Target, a RanBD1 domain-containing protein from Paramecium: MDPHGDDDEQVGDDYNPEQEVFVGEGQATLPQLPVQTGEENDEEVAKFRAKIYRFADAQWKERGVGDMKFLKNKQTNKIRLLMRQDKTGKLIANHFITAQEGFCKLSQLKTADKSWIWTCYDASDEQPKVWQLCVRFTSPEEVERFKTEFEKAYDSNKALQEEVPKNE

Starting minibinder: GEEEEEEEVKEFFEELEELKKNAPPEELATAVQDLLNRVMERMIYNEGGGSGERRREFQELLRRLAKILRKIALEFEEEEEEEEEQ

The predicted pose of the binder on its target:
Amino acid sequence: MDPHGDDDEQVGDDYNPEQEVFVGEGQATLPQLPVQTGEENDEEVAKFRAKIYRFADAQWKERGVGDMKFLKNKQTNKIRLLMRQDKTGKLIANHFITAQEGFCKLSQLKTADKSWIWTCYDASDEQPKVWQLCVRFTSPEEVERFKTEFEKAYDSNKALQEEVPKNE
Amino acid sequence: GEEEEEEEVKEFFEELEELKKNAPPEELATAVQDLLNRVMERMIYNEGGGSGERRREFQELLRRLAKILRKIALEFEEEEEEEEEQ
Repeated sequence: MDPHGDDDEQVGDDYNPEQEVFVGEGQATLPQLPVQTGEENDEEVAKFRAKIYRFADAQWKERGVGDMKFLKNKQTNKIRLLMRQDKTGKLIANHFITAQEGFCKLSQLKTADKSWIWTCYDASDEQPKVWQLCVRFTSPEEVERFKTEFEKAYDSNKALQEEVPKNE
Repeated sequence: GEEEEEEEVKEFFEELEELKKNAPPEELATAVQDLLNRVMERMIYNEGGGSGERRREFQELLRRLAKILRKIALEFEEEEEEEEEQ
């Protein structure tokens, strides 16, 4: 009964259904949050060199520069966007590319032809929140590739929701 | 309960309409972003049955708020860092 091999039975309460108690029915408690920030259970399906901004206080504030990765969870097949800042490794974007209406829909600034913006439920800070993110690239090829891969991830996640409906 | 959720959704829609009519431009972006976060938080805690009328109303409200905020954000330009060369 000791410290080894006894993780879920004694710590099963950390997976307790407190969130389900809030909602009652439970199956519609989405949107989901990224479960982990580590990459051990993920497959990298795309990577981009990017700079991102976050919309706050009526302005676009630079959030950081680094490698932005699209990661598919090997168990659930859900795809999230993960980005860490160069040098520090600080998490600066971490959210599923969700199929919820209004979220993760790309728009392009007319005056900034190398950018995409979207709404997401991001967990890179300690408290998950809805943010507008902007990504900027240095080349038109990367702009188009991002759109292609982002919409592929969106469609993939959407198909998963239709297969496992209402577990949310 | 469901009656409280219905009233709450109506209040969110009313708040949105008031913001669109009355908020100064600089305040509008912040207010819409705050409302969007509050609506999302309530949707997470209040899902009462996946396909109900209430769920559709929350989703519609989220869609409108995200669209409005995206339109507002499109009017702003990214600020360039002066130290990029450094």

Every structure and outcome here is a model's prediction, not an experimental measurement.

## Step 1

Consider p.Glu26Lys/p.Thr30Arg/p.Asn46Trp. Does it raise, lower or preserve predicted binding relative to the starting design, our initial reference?

Result: It preserves it, and the reference stays. Binder Arg30 forms a salt bridge with target Asp57, which threonine only grazes, and Lys26 settles against target Ala58. Position 46, in a loop, finds no lasting partner. The binder also shifts and its Met40 leaves target Phe103, which may offset the gains.

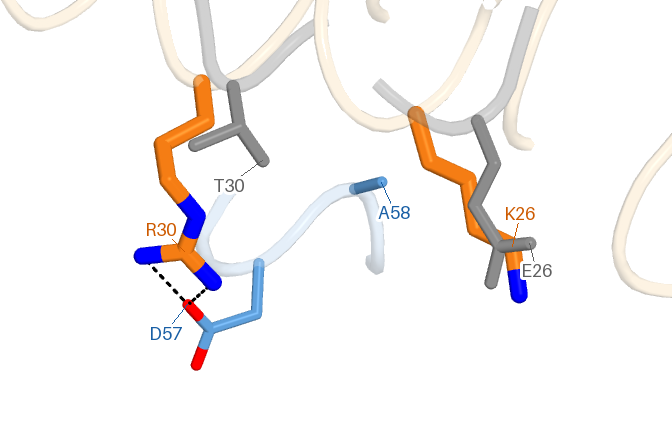
Mutations p.Thr30Arg/p.Glu26Lys near target Asp57 and Ala58, with old side chains gray, new ones orange and target residues blue. In every panel, a dashed line is a polar contact in that particular model; the text counts only contacts that most of the models share.

## Step 2

Claim: p.Gly50Lys/p.Glu77Tyr/p.Glu81His and the reference are predicted to bind about equally. True or false?

Result: False; predicted binding is worse, and the variant is dropped. In the reference, Glu77 on binder helix 3 hydrogen-bonds to target Thr111, while Gly50 and Glu81 have no stable contacts. The variant cannot be placed reliably, so its contacts cannot tell us which mutation hurts.

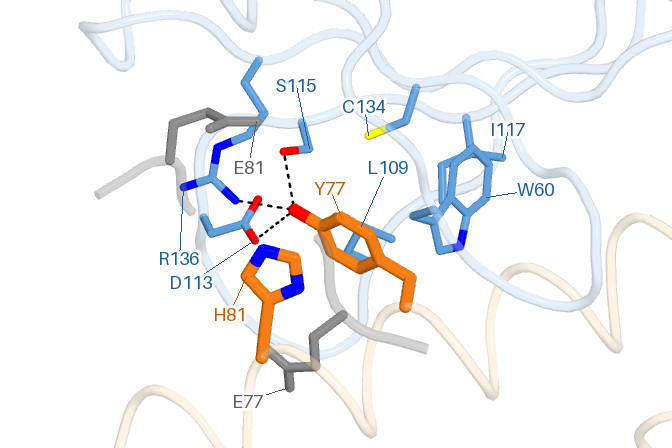
Mutations p.Glu77Tyr/p.Glu81His, with target Trp60, Leu109 and Arg136.

## Step 3

Is p.Gln33Met/p.Arg70Thr/p.Glu77Phe an upgrade over the reference for predicted binding?

Result: Yes, a large one, and it becomes the reference. Binder position 77 exchanges its hydrogen bond to target Thr111 for a ring lying against Trp60, Leu109, Ser115, Cys134 and Arg136, a partly greasy patch that plausibly suits a nonpolar side chain. Binder Thr70 hydrogen-bonds to target Gln132, whereas arginine reaches Ser107 and Ile117. On binder helix 2, Met33 rests on target Phe55, which glutamine only brushes. The pose shifts too, and no single mutation can take the credit.

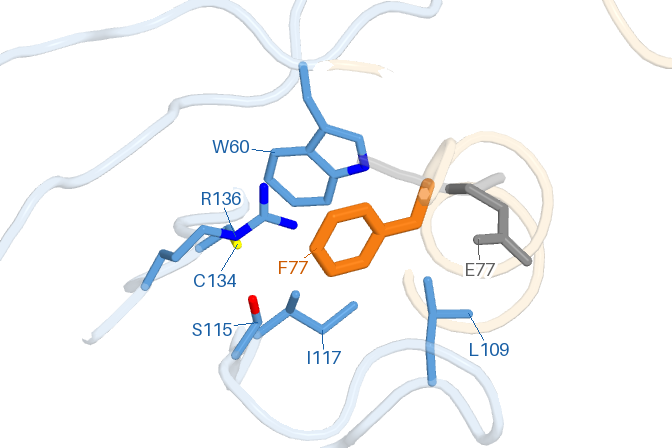
Mutation p.Glu77Phe among target Trp60, Leu109, Cys134 and Arg136, with the old binder overlaid on the new pose.

## Step 4

Can you say what p.Glu79Arg does to the modelled interaction?

Result: It tightens the predicted interaction and is carried forward. Neither side chain at this helix 3 position keeps in touch with the target, so contacts do not explain the gain. Reversing the charge might improve longer-range electrostatics or steady this glutamate-rich stretch of the binder.

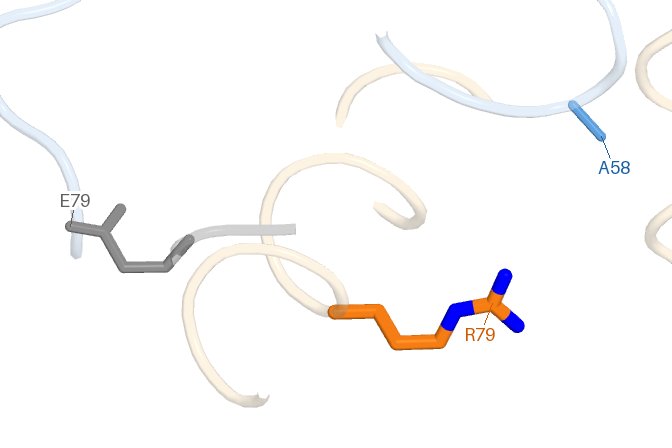
Mutation p.Glu79Arg and target Ala58, with the old binder overlaid on the new pose.

## Step 5

Does p.Asn37Met/p.Leu69Tyr/p.Phe76Ile weaken or strengthen the predicted association?

Result: It weakens it greatly, and the reference stands. Binder Met37 still lies against target Lys129 and Val130 but cannot reproduce asparagine's hydrogen bond to the Val130 backbone. Binder Tyr69 keeps leucine's target partners, Phe55 and Gln132, while Ile76 keeps target Phe55 and loses Ala58. Binder Ala29, Leu36 and Ile44 also shed contacts. The missing bond or the extra bulk at 69 could be responsible.

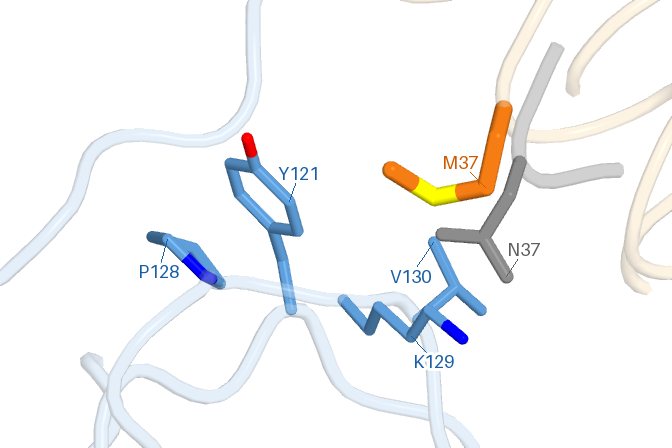
Mutation p.Asn37Met beside target Lys129 and Val130.

## Step 6

Consider p.Glu26Asn/p.Phe76Ile/p.Phe77Met. Does it raise, lower or preserve computed binding?

Result: It raises it, and all three mutations join the reference. Binder Asn26 gives up glutamate's contact with target Ala58, while Ile76 this time retains both target Phe55 and Ala58. Binder Met77 stays on target Trp60, Leu109 and Cys134 but leaves Ala112 and Arg136. Flexible methionine may fit more comfortably, though the contacts alone do not explain the gain. Ile76 now looks an unlikely sole cause of the loss in step 5.

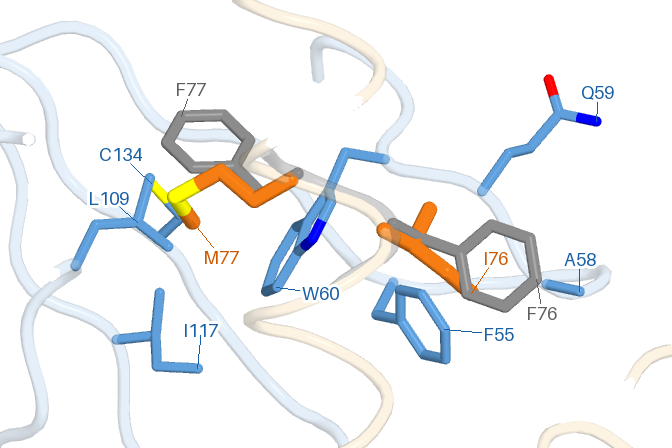
Mutations p.Phe77Met/p.Phe76Ile, with target Phe55, Trp60, Leu109 and Cys134.

## Step 7

Claim: p.Arg55Trp and the reference have about equal predicted binding. True or false?

Result: True, so the reference is unchanged. Arg55 on binder helix 3 skims target Thr29 and Leu30, whereas tryptophan leans on Gly26 and Leu30. Extra packing against this target loop apparently adds little.

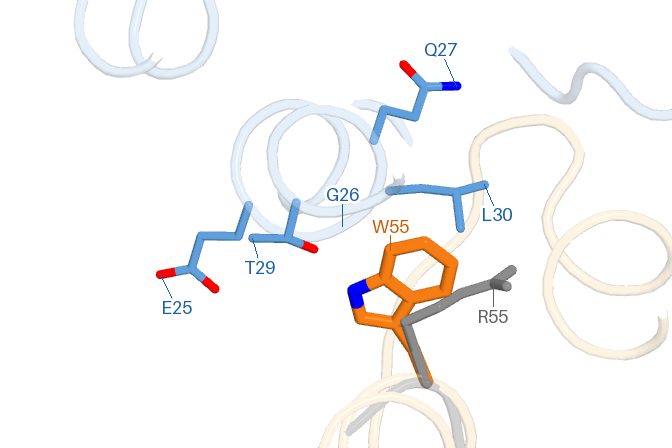
Mutation p.Arg55Trp near target Gly26, Thr29 and Leu30, with the old binder overlaid on the new pose.

## Step 8

Is p.Ala73Leu an upgrade over the reference for expected binding?

Result: No, it is a large downgrade and is discarded. Ala73 on binder helix 3 nestles against target Phe55 and Trp60, and its backbone hydrogen-bonds to Trp60. With leucine, no dependable binding arrangement emerges. Both side chains are nonpolar, so size is the likely problem: a methyl group lets the helix approach closely, and a longer chain probably pushes it away.

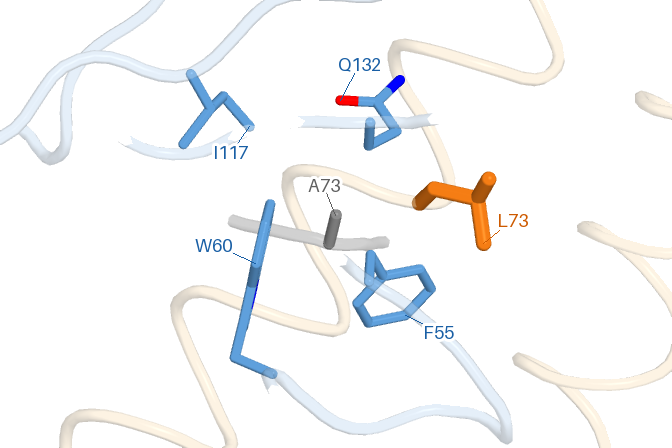
Mutation p.Ala73Leu by target Phe55 and Trp60, with the variant overlaid on the earlier pose.

## Step 9

What does p.Leu36Ala/p.Leu62Glu/p.Ile76Leu do to the predicted interaction?

Result: It loosens it greatly and is not kept. In the reference, binder Leu36 covers target Val130, Leu62 grazes target Gln100 and Phe103, and Ile76 meets target Phe55 and Ala58. The variant's placement is uncertain. Trimming one leucine and putting a charge in place of another may erode the nonpolar face or the binder's own core, but no mutation is tested alone.

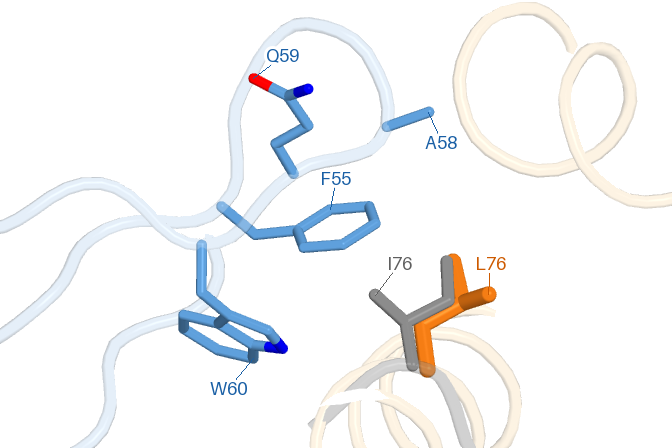
Mutation p.Ile76Leu near target Phe55, Ala58 and Trp60.

## Step 10

Does p.Leu36Tyr/p.Glu41Lys/p.Ala73Asp weaken or strengthen the modelled association?

Result: It weakens it sharply, and the reference remains. No trustworthy pose is found. Binder Asp73 would bring a charge against target Phe55 and Trp60, and Tyr36 might crowd target Val130, where leucine fits. Binder Glu41 only brushes target Lys129, making its replacement a less obvious suspect.

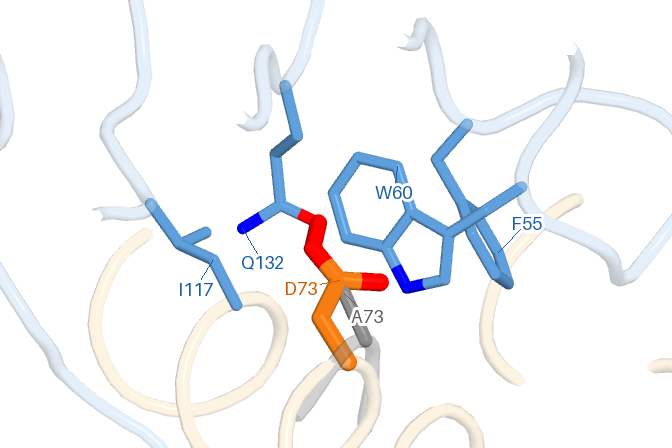
Mutation p.Ala73Asp, with target Phe55, Trp60, Ile117 and Gln132.

## Step 11

Consider p.Glu78Arg. Does it raise, lower or preserve predicted binding?

Result: It preserves it, and the reference keeps Glu78. Either side chain on helix 3 rests against target Leu109, although binder Thr70 slips off target Ile117 in the variant. Opposite charges fare alike, suggesting that the contact uses the hydrocarbon stem they share.

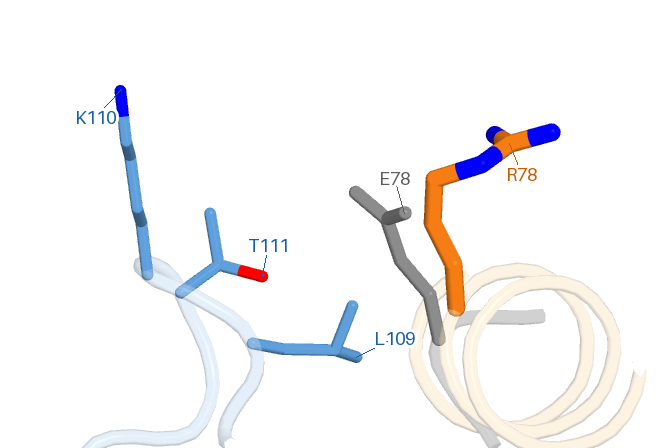
Mutation p.Glu78Arg beside target Leu109, Lys110 and Thr111.

## Step 12

Claim: p.Arg55Lys and the reference are expected to bind about equally. True or false?

Result: True, and the mutation is not adopted. Binder Lys55 retains the positive charge but loses arginine's faint touch on target Thr29 and Leu30. As in step 7, this position seems to contribute little.

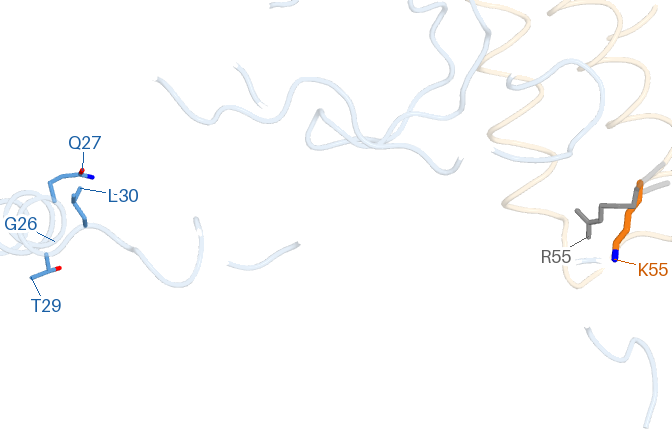
Mutation p.Arg55Lys, with target Thr29 and Leu30.

## Step 13

Is p.Met33Arg/p.Glu47Asp/p.Arg63Gln an upgrade for computed binding?

Result: No, it is a steep downgrade, so the reference stays. Binder position 33 leaves target Phe55 for Trp131. Binder Thr70 loses target Ile117 and its hydrogen bond to Gln132, bonding to Thr119 instead. Binder Gln63 still meets target Glu101, without arginine's complementary charge, and loop residue 47 loses a marginal contact with target Gln27. Removing methionine from the aromatic patch is one plausible cause among several.

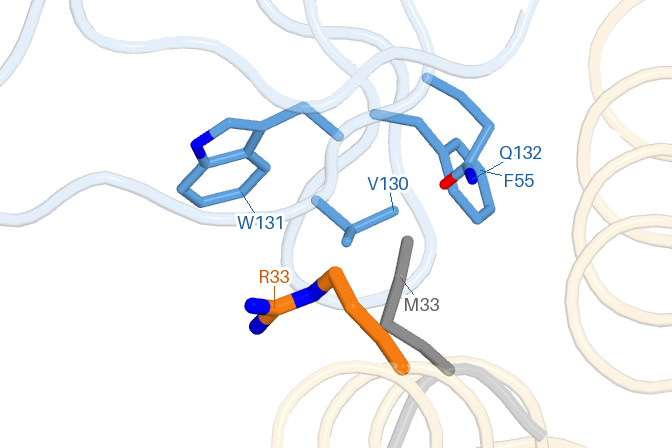
Mutation p.Met33Arg near target Phe55, Trp131 and Gln132.

## Step 14

Can you say what p.Arg55Thr/p.Leu74Val/p.Glu80Lys does to the modelled interaction?

Result: Nothing notable; the predicted interaction holds, as does the reference. The shorter binder Val74 keeps target Ile117 but loses Gln108 and Leu109, and Lys80 lacks glutamate's hydrogen bond to the target Trp60 backbone. Binder Thr70 and Ile76 also lose some packing. New contacts may compensate: binder Thr55 and Arg56 reach target Ala28, Glu47 reaches target Leu30, and Gln59 reaches target Gln100.

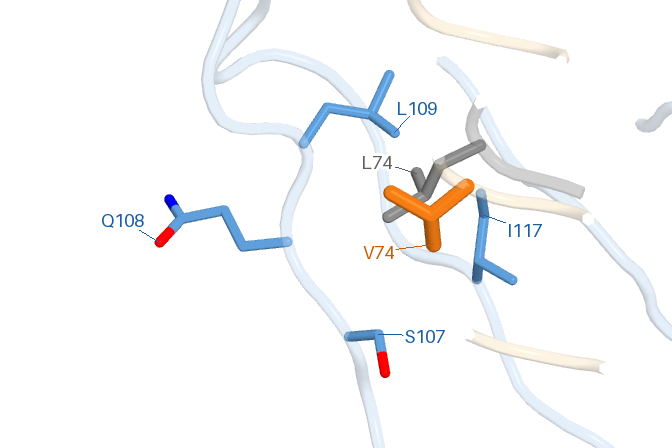
Mutation p.Leu74Val by target Gln108, Leu109 and Ile117.

## Step 15

Does p.Ala29Glu/p.Leu36Val/p.Ala73Asp weaken or strengthen the predicted association?

Result: It weakens it severely and is set aside. Binder Ala29, on helix 2, and Ala73 both sit against target Phe55 in the reference, so two small nonpolar groups become acids that are probably costly to bury. Valine also shortens the reach toward target Val130. Without a reliable pose, these effects remain inferences.

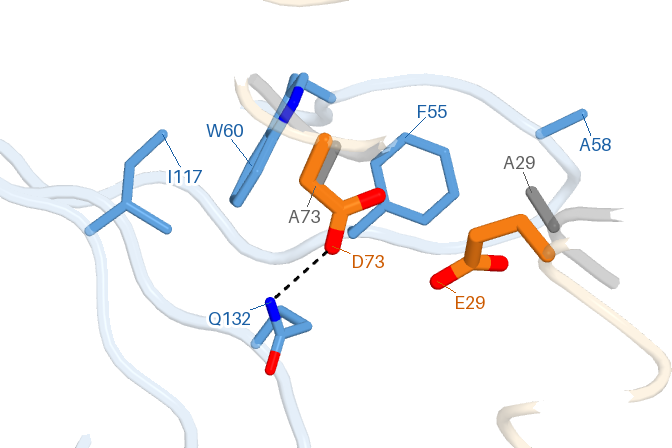
Mutations p.Ala73Asp/p.Ala29Glu, with target Phe55, Ala58 and Trp60.

## Step 16

Consider p.Arg55Lys/p.Arg63Ile/p.Leu74Ile. Does it raise, lower or preserve expected binding?

Result: It lowers it, and the reference is retained. Binder Ile63 touches target Val21 and Glu101 but offers the acid no countercharge. Binder Ile74 keeps target Leu109, losing Gln108 and Ile117, while Lys55 merely grazes target Ala28. Binder Ala66, Thr70 and Ile76 lose packing, despite new contacts elsewhere. Since Lys55 alone is neutral, positions 63 and 74 are the likelier causes.

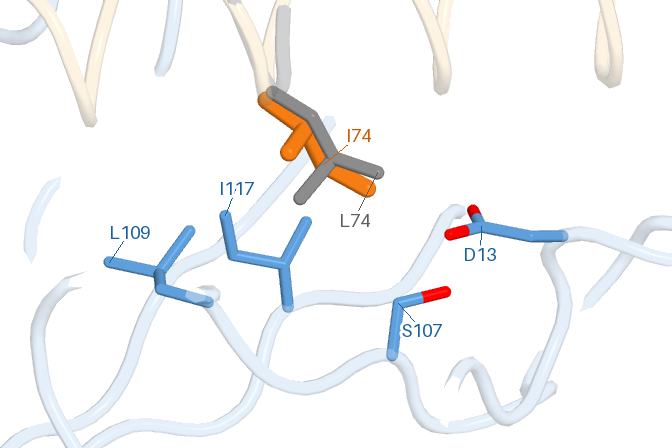
Mutation p.Leu74Ile near target Leu109 and Ile117, with the old binder overlaid on the new pose.

## What the predictions favor

The best design comes from step 6, includes the mutations retained from steps 3 and 4, and is predicted to bind far better than the start, with a confidently modelled interface.

Final sequence: GEEEEEEEVKEFFEELEELKKNAPPNELATAVMDLLNRVMERMIYNEGGGSGERRREFQELLRRLAKILTKIALEIMEREEEEEEQ

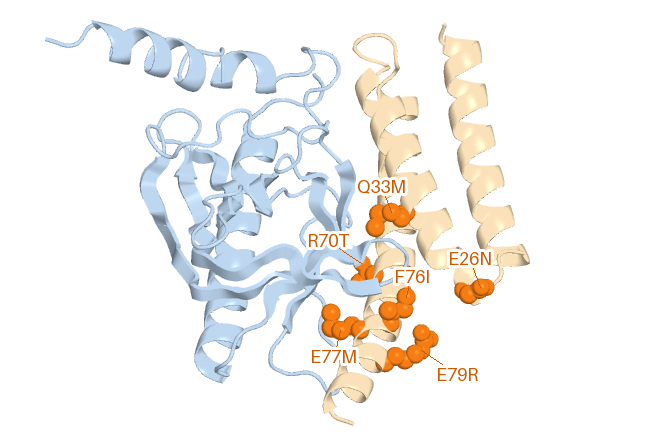
The final complex, with the target pale blue, the binder pale orange and side chains that differ from the start as orange spheres.

The predictions favor a mostly nonpolar face on binder helices 2 and 3. Around target Phe55 and Trp60, they favor small residues at binder positions 29 and 73, flanked by larger hydrophobic ones: Met33, Leu69 and Ile76. Binder Leu74 and Met77 extend that face to target Leu109, while Leu36, Met40 and Ile44 cover the patch around target Val130 and Tyr121.

Polar support comes from binder Asn37 bonding to the target Val130 backbone, Thr70 bonding to target Gln132, and Arg63 lying beside target Glu101. Binder Arg79 helps predicted binding without steady contact, and positions 55 and 78 tolerate the replacements tried.

The clearest thing to avoid is bulk at binder position 73. Less certainly, because these mutations come in groups, the predictions also disfavor charges at 29, 33 or 73 and the replacement of Leu36, Asn37 or Arg63.